The surface covered by this 69-residue helical minibinder was mostly a face of β-strands, with valines, alanines and a phenylalanine set among asparagines, glutamines and lysines. It belonged to the Ubiquitin 3 binding protein But2 C-terminal domain-containing protein from leotiomyceta. All structures and outcomes here were computed, and none was tested by experiment.

Target sequence: MKQLLELSVMLAMTGATVSAAAIPAQKITLTRTNRNCDGSLASTTELNEPFGFANLVKPASGKVVAAVVLQGATPGATYKVRLVQAPKPSPCYDNIPSDTFITDGSGNGNINFQEPVDPSATAVFVALNNLANPNDDYFTTNPKNFPLSPRA

Starting binder: QKFFEFFKDPKNYQNFMNMFMNVAKDFGGLDDEEDYEELYDFFKTFFGDEIPDEDVEKFFDQFMARLRQ

Structure prediction before any mutation:
């Protein structure tokens, strides 16, 4: 039974093997934040109030997988959700696969994603934007809470 | 607790079971014990410490039974 695979061997091996290491699941808070394509903060009004979470994992299969739960957002709104493997060249949002969900009367909703790992990425975050108000009604997870290992 | 109240709504319960069914497709079909352990870890992390391990195991068993139909 494998408990945890967080510590990778740092020895320089011949270079075909490294990107397959699993990263255990992390439950990461959604906050009212907006982020640039490199994952840095763009602007915020509240940094600490939780609006749900994303459960992020990198299984041994070599994908990044997310289960996203939004809570207490705008009721009846359509949110566009992106799984962002940062950094990306700006502008990035049109080139990131996305999907949508509609929140219920309490502002709650959920969705899942998976993407092949981007070998140039150093972290992953989730971004949500209300399609009716994308520049003011947004949420992200902090990419510091799901770093990828860019080197072995 | 917010998480338990959320799950008492049958619509939310069904939505999450459907979400986990989709997530499981990315864990290699569960023919390998390592894939099984990775999926259980994802399940347990999703629920966090707010739900007793015994209840998480019950939810996971129900999920696995449904997945194998």
């Amino acid at each position: 039974m494998k408990q945890l695979l967080e510590l990778s061997v740092m020895l320089a091996m011949t270079g075909a093997t490294v990107s397959a290491a699993a990263i255990p699941a992390q439950k990461i808070t959604l906050t009212r934040t907006n982020r640039n394509c490199d994952g840095s903060l763009a602007s915020t009004t509240e940094l600490n109030e939780p609006f749900g979470f994303a459960n992020l994992v990198k299984p041994a299969s070599g994908k990044v997988v997310a289960a996203v739960v939004l809570q207490g957002a705008t009721p009846g709104a359509t949110y566009k959700v992106r799984l962002v493997q940062a950094p990306k060249p700006s502008p990035c949002y049109d080139n990131i696969p996305s999907d949508t969900f509609i929140t219920d009367g309490s502002g709650n909703g959920n969705i899942n994603f998976q993407e092949p790992v981007d070998p140039s990425a150093t972290a992953v975050f989730v971004a949500l934007n209300n399609l009716a108000n994308p520049n003011d009604d947004y949420f992200t997870t902090n990419p510091k809470n799901f770093p990828l290992s860019p080197r072995a | 607790q917010k998480f338990f109240e959320f799950f008492k709504d049958p619509k939310n319960y069904q939505n999450f079971m459907n979400m986990f069914m989709n997530v499981a497709k990315d864990f290699g079909g569960l023919d390998d014990e390592e894939d099984y352990e990775e999926l259980y870890d994802f399940f347990k992390t999703f629920f966090g410490d707010e739900i007793p391990d015994e209840d998480v195991e019950k939810f996971f068993d129900q999920f696995m039974a449904r997945l194998r139909q």

Each variant was made from the working design, the best binder up to that point.

## Variant 1: helices 1 and 2

Phe3Val, Val23Ile and Asp26Glu came together. Phe3 had no lasting contact, Val23 lay against target Val65 and Asn112, and Asp26 formed a salt bridge with target Lys63. The mutations greatly strengthened predicted binding and were kept. Val3 reached target Phe53, Ile23 added target Ala67, and Glu26 preserved the bridge. Isoleucine's extra carbon plausibly improved the fit, although no mutation could be credited individually.

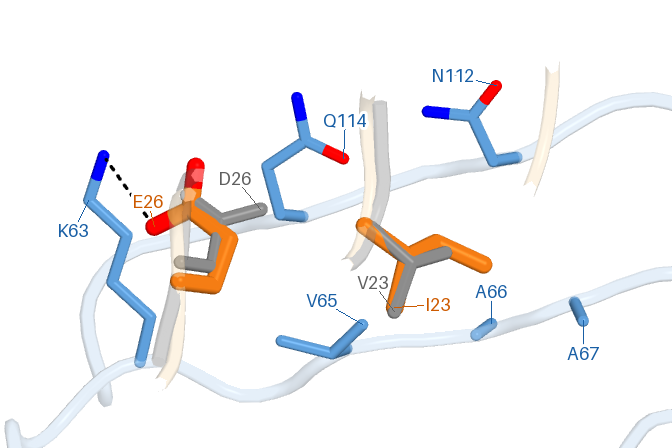
Asp26Glu and Val23Ile near target Lys63, Val65 and Ala67, with old side chains gray, new ones orange and target residues blue. Here and below, any dashes link polar atoms that lie close in one sampled model; the text goes by what most predictions agree on, which may be fewer bonds.

## Variant 2: neighbors in helix 2

Asn22Leu and Ile23Met replaced an asparagine grazing target Asn112 and an isoleucine covering target Val65, Ala67 and Asn112. Predicted binding moved sharply downward. No reliable bound arrangement emerged, perhaps because flexible methionine fitted less well than a branched side chain.

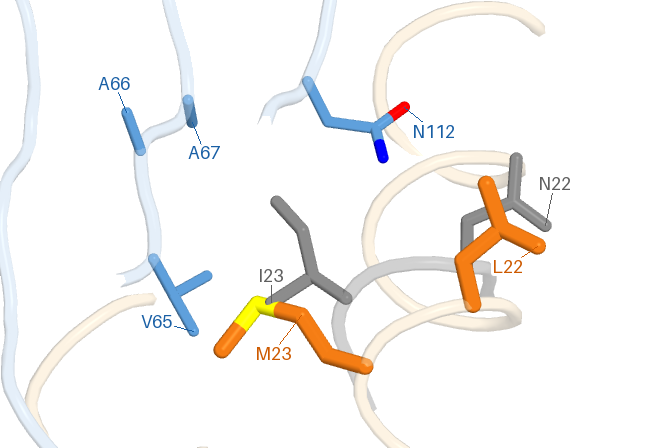
Asn22Leu and Ile23Met overlaid on the working design's pose, near target Val65, Ala67 and Asn112.

## Variant 3: along helix 3

Asp41Leu accompanied Phe46Tyr. Asp41 only brushed the target, whereas Phe46 rested on target Phe53, Asn55, Ala67 and Val69. The computed verdict was a large loss. The binder could not be placed with confidence; burying a tyrosine hydroxyl in this largely nonpolar patch may have been costly.

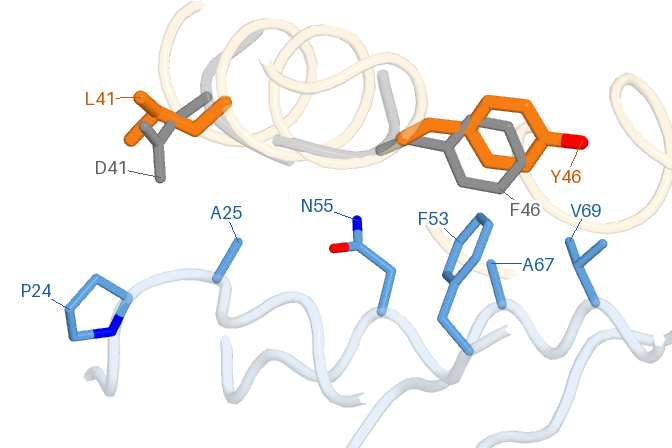
Asp41Leu and Phe46Tyr overlaid on the working design's pose, near target Ala25, Phe53 and Val69.

## Variant 4: beside two target lysines

Glu26Thr, Gly28Tyr and Phe47Glu altered the partner of target Lys63 and two residues skimming target Ser61 and Lys27, respectively. They severely weakened modelled binding, leaving the pose uncertain. Loss of the salt bridge or of glycine's freedom in the loop could have contributed.

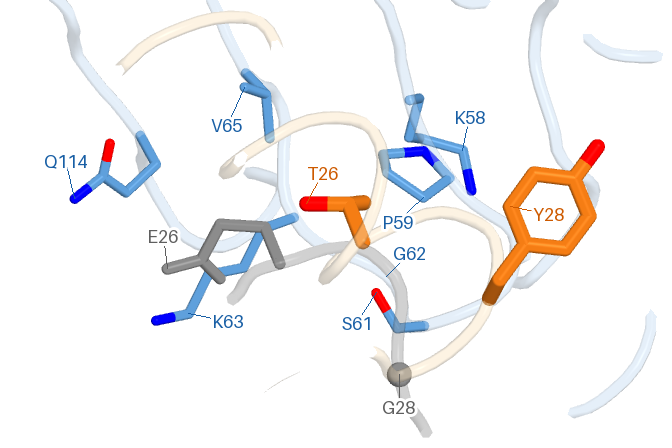
Glu26Thr and Gly28Tyr overlaid on the working design's pose, near target Ser61, Lys63 and Val65.

## Variant 5: two branched residues

Ile23Gln and Thr45Tyr changed the isoleucine over target Val65 and Ala67 and the threonine against target Ala25, Gln26, Lys27 and Asn55. Expected binding fell steeply, with no dependable pose. A polar amide over nonpolar residues and a large ring in threonine's place were both plausible causes.

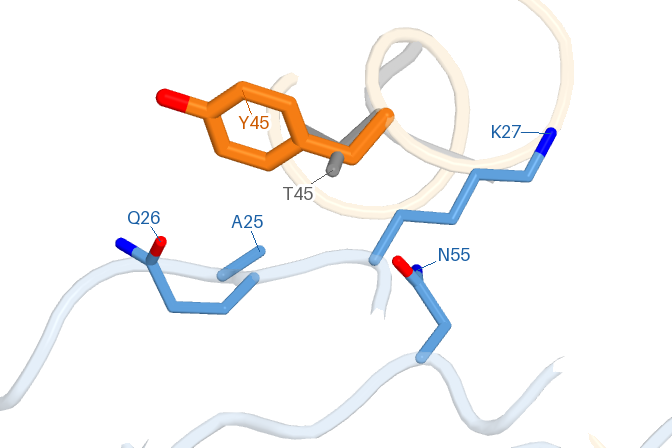
Thr45Tyr overlaid on the working design's pose, near target Ala25, Gln26, Lys27 and Asn55.

## Variant 6: two rings in helix 1

Phe6Lys and Phe7Arg replaced one ring lying on target Asn108 and another on target Val69 and Asn110. The prediction was a heavy loss. Neither new residue held a contact, although binder Glu50 paired with target Lys27. This edge of the site apparently preferred nonpolar side chains to positive ones.

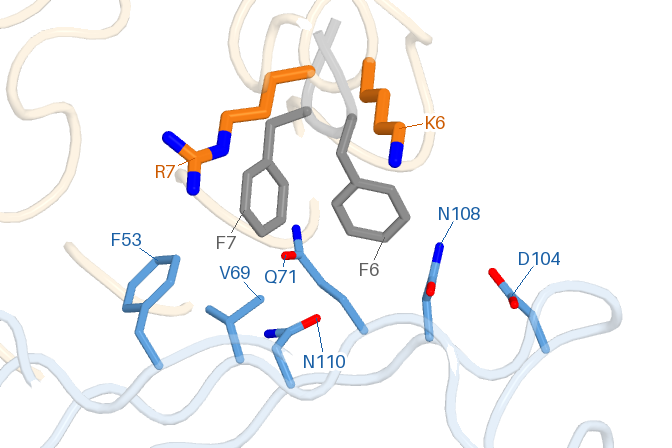
Phe6Lys and Phe7Arg with target Val69, Asn108 and Asn110.

## Variant 7: positions 3, 6 and 15

Val3Ala, Phe6Thr and Asn15His changed residues touching target Phe53, Asn108 and, faintly, Asn110, respectively. They greatly weakened predicted binding. Ala3 still met target Phe53 and His15 hydrogen-bonded to target Asn110, but Thr6 made no lasting contact. Reduced nonpolar coverage probably outweighed the new bond.

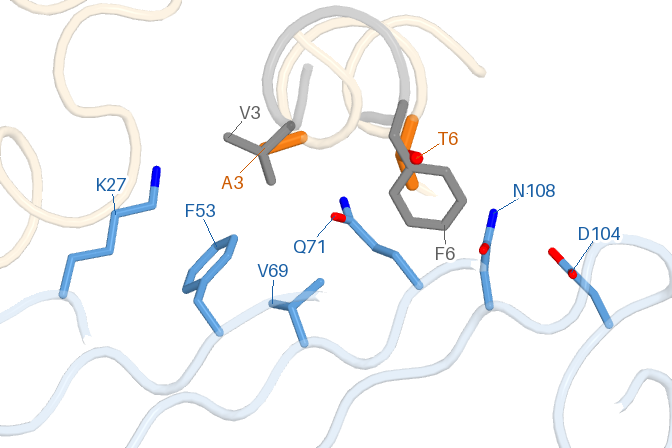
Val3Ala and Phe6Thr with target Phe53, Val69 and Asn108.

## Variant 8: both ends of the chain

Phe6Met came with Ala65Lys and Arg66Glu. Of the old residues, only Phe6 engaged the target, at Asn108. Predicted binding moved upward, and all three mutations entered the working design. Met6 spread across target Val69, Gln71 and Asn108, while binder Phe16 settled on target Val69 and Asn110. Methionine's pliable, nonpolar chain may have helped, though the other two mutations, still out of contact, could have acted indirectly.

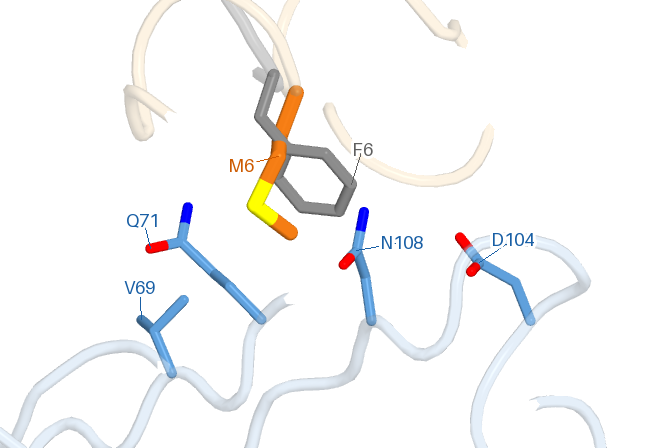
Phe6Met with target Val69, Gln71 and Asn108.

## Variant 9: helix 2 and the following loop

Phe16Leu and Asp32Pro replaced the ring on target Val69 and Asn110 and a loop residue grazing target Lys2. The computed verdict was a large loss. Leu16 lost target Val69 and scarcely reached target Asn110. Leucine was probably too small, and proline may also have constrained the loop.

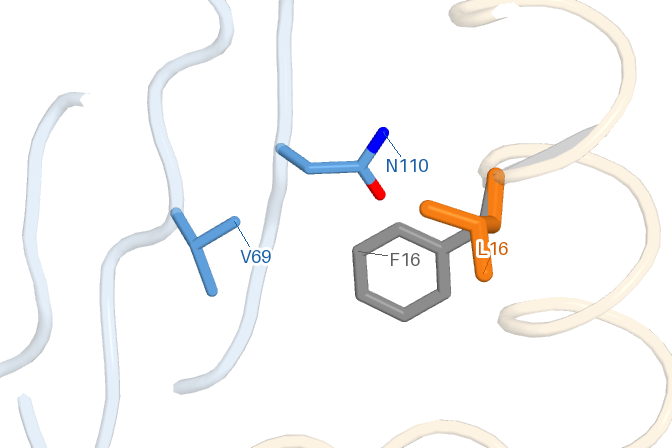
Phe16Leu with target Val69 and Asn110.

## Variant 10: helices 3 and 4

Asp35His, Thr45Asn and Glu57Gln were combined. Asp35 had paired with target Lys2, Thr45 had lain along target Ala25 to Lys27 and Asn55, and Glu57 had no steady partner. The set greatly weakened modelled binding. Asn45 hydrogen-bonded to target Asn55, but the salt bridge vanished, the pose shifted and binder Phe16 lost its contacts. Those losses likely exceeded the gains.

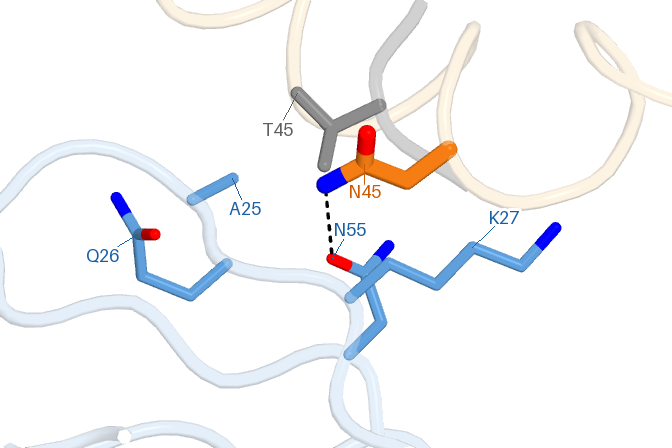
Thr45Asn with target Ala25, Gln26, Lys27 and Asn55.

## Variant 11: two aliphatic contacts

Val3Lys and Ile23Gly changed the valine on target Phe53 and the isoleucine on target Val65, Ala67 and Asn112. Predicted binding dropped sharply, and no trustworthy pose was found. Charging one nonpolar contact and deleting another probably contributed, as might glycine's tendency to loosen helices.

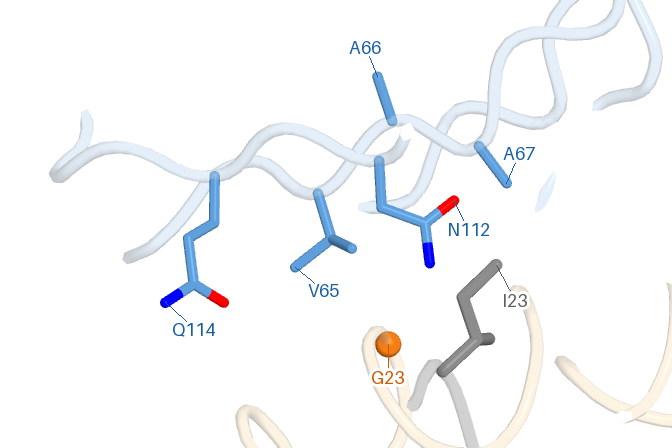
Ile23Gly with target Val65, Ala67 and Asn112.

## Variant 12: helices 1 and 4

Phe7Met and Gln62Lys replaced residues with no persistent target contact in the working design. The computed verdict was a gain, and both were carried forward. Neither new residue engaged the target. Binder Asp49 gained a salt bridge to target Lys27, while binder Met6 lost target Val69 and Gln71, so the contacts offered no clear explanation.

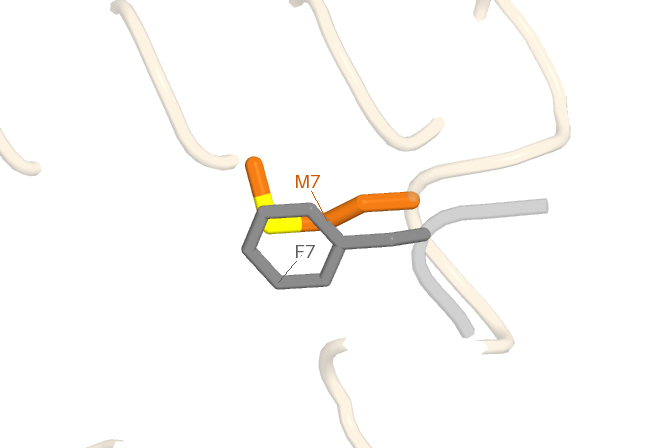
Phe7Met, with no target residue near enough to be drawn.

## Variant 13: positions 15, 37 and 45

Asn15Ser, Glu37Lys and Thr45Asn came next. Asn15 had grazed target Asn110, Glu37 had no steady partner, and Thr45 had covered target Ala25 to Lys27. The mutations weakened predicted binding. Ser15 and Asn45 hydrogen-bonded to target Asn110 and Asn55, respectively, but Asn45 packed only against target Ala25, and binder Asp49 lost its salt bridge. The new bonds apparently did not compensate.

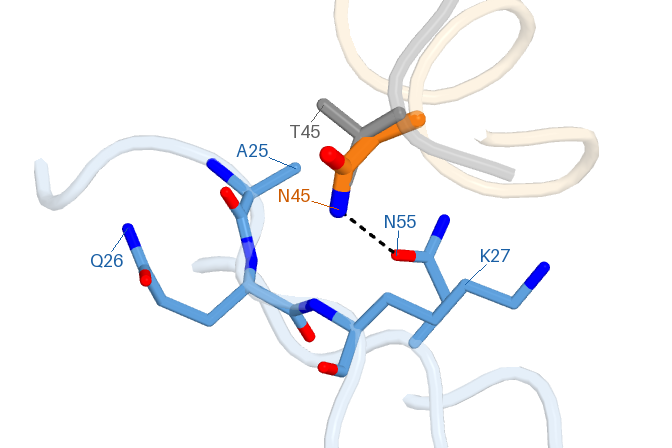
Thr45Asn beside target Ala25, Gln26, Lys27 and Asn55.

## Variant 14: positions 15, 21 and 45

Asn15Ser and Thr45Asn, at the same contacts, were joined by Met21Val, which lay outside the interface. Expected binding moved downward. The same hydrogen bonds formed and the same packing and salt bridge were lost, suggesting that the shared mutations mattered more than the third.

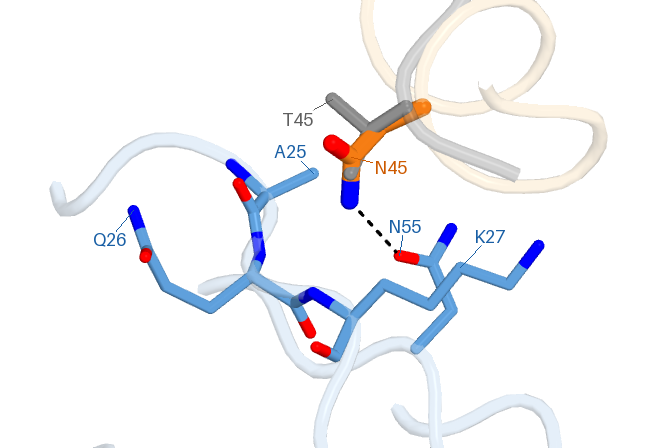
Thr45Asn near target Ala25 to Lys27 and Asn55.

## Variant 15: helices 2 and 3

Met19Tyr came with Glu26Asp and Asp41Met. Met19 had covered target Ala67 and Asn110 to Asn112, Glu26 had met target Lys63, Val65 and Gln114, and Asp41 had skimmed target Pro24 and Ala25. The prediction was a large loss. The pose shifted, with Tyr19 hydrogen-bonding to target Asn55 and binder Ile23 leaving target Ala67. Asp26 kept the salt bridge but lost glutamate's other contacts. The bulky ring may have displaced the helix.

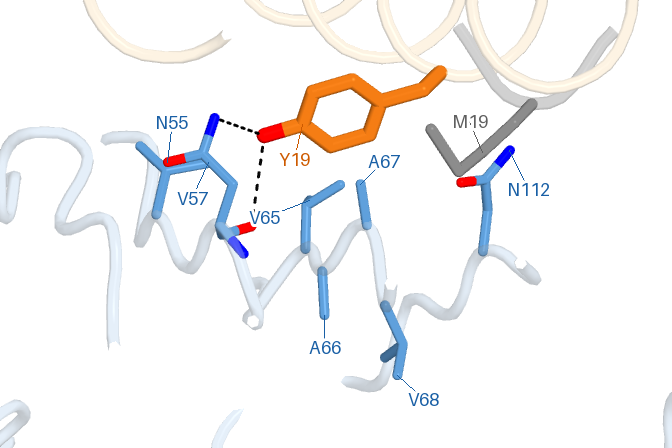
Met19Tyr with target Asn55, Val65, Ala67 and Asn112.

## Variant 16: positions 2 and 45

Lys2Arg changed a binder residue without a steady partner, and Thr45Asn the residue along target Ala25 to Lys27. The pair weakened modelled binding. Arg2 merely brushed target Gln71. Asn45 bonded to target Ala25 and Asn55, but target Lys27 lost both its packing against this position and its bridge to binder Asp49, a plausible cause.

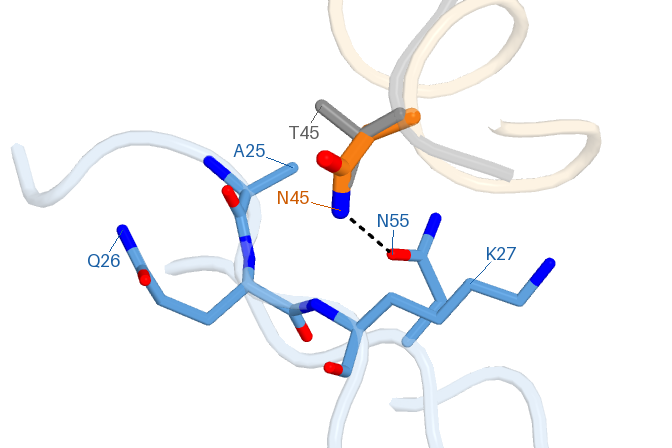
Thr45Asn alongside target Ala25, Gln26, Lys27 and Asn55.

## Variant 17: positions 31 and 45

Asp31Met, in a loop clear of the target, accompanied Thr45Asn at the contact with target Ala25 to Lys27. Predicted binding fell steeply. Met31 stayed out of contact, Asn45 traded packing on target Gln26 and Lys27 for hydrogen bonds, and binder Met19 lost target Ile111. The contacts did not explain the size of the fall. Thr45Asn was never tried alone, but its repeated presence in losses suggested that compact, branched threonine fitted better.

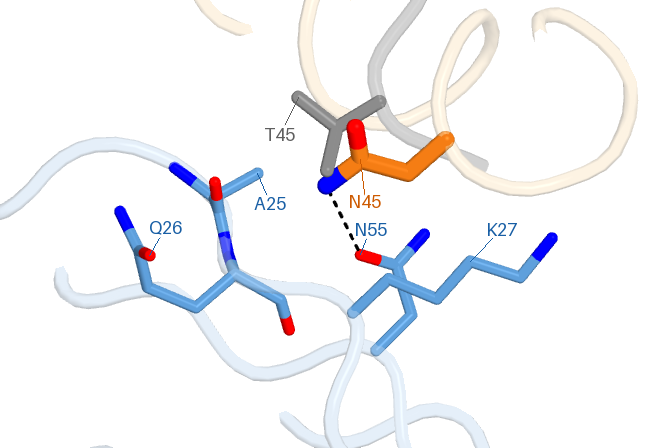
Thr45Asn shown with target Ala25 to Lys27 and Asn55.

## The resulting design

The best design was variant 12, carrying Phe3Val, Phe6Met, Phe7Met, Val23Ile, Asp26Glu, Gln62Lys, Ala65Lys and Arg66Glu. Its predicted binding was far better than that of the starting binder, and its interface was confidently modelled.

Final sequence: QKVFEMMKDPKNYQNFMNMFMNIAKEFGGLDDEEDYEELYDFFKTFFGDEIPDEDVEKFFDKFMKELRQ

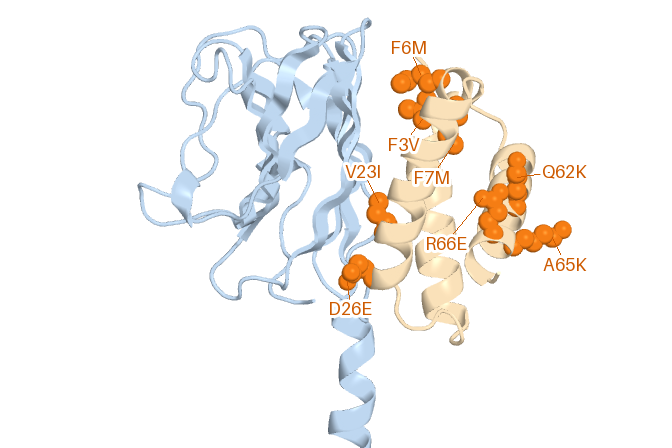
The whole final complex, with the target pale blue, the binder pale orange and side chains that differ from the start as orange spheres.

The predictions favored closely fitted nonpolar side chains across the target's strands. Binder Phe42 and Phe46 together covered target Phe53, Asn55, Val57, Ala67 and Val69, with binder Phe16 supplying another ring over target Val69 and Asn110. Flexible Met19 and branched Ile23 of the binder suited the area around target Ala67 and Asn112. In helix 1, valine at position 3 and methionine at position 6 met target Phe53 and Asn108, respectively.

Around this core, the favored binder offered acids to the target's lysines: Glu26 to Lys63, and Asp49 and Glu50 to Lys27. It also kept Thr45 against target Ala25 to Lys27.

Because mutations always came in groups, each preference remained an inference. Within that limit, the predictions argued against positive charges at binder positions 3, 6 and 7, small side chains at 6, anything smaller than phenylalanine at 16, tyrosine at 19, 45 or 46, and methionine, glutamine or glycine at 23. They repeatedly disfavored giving up close packing to gain a hydrogen bond.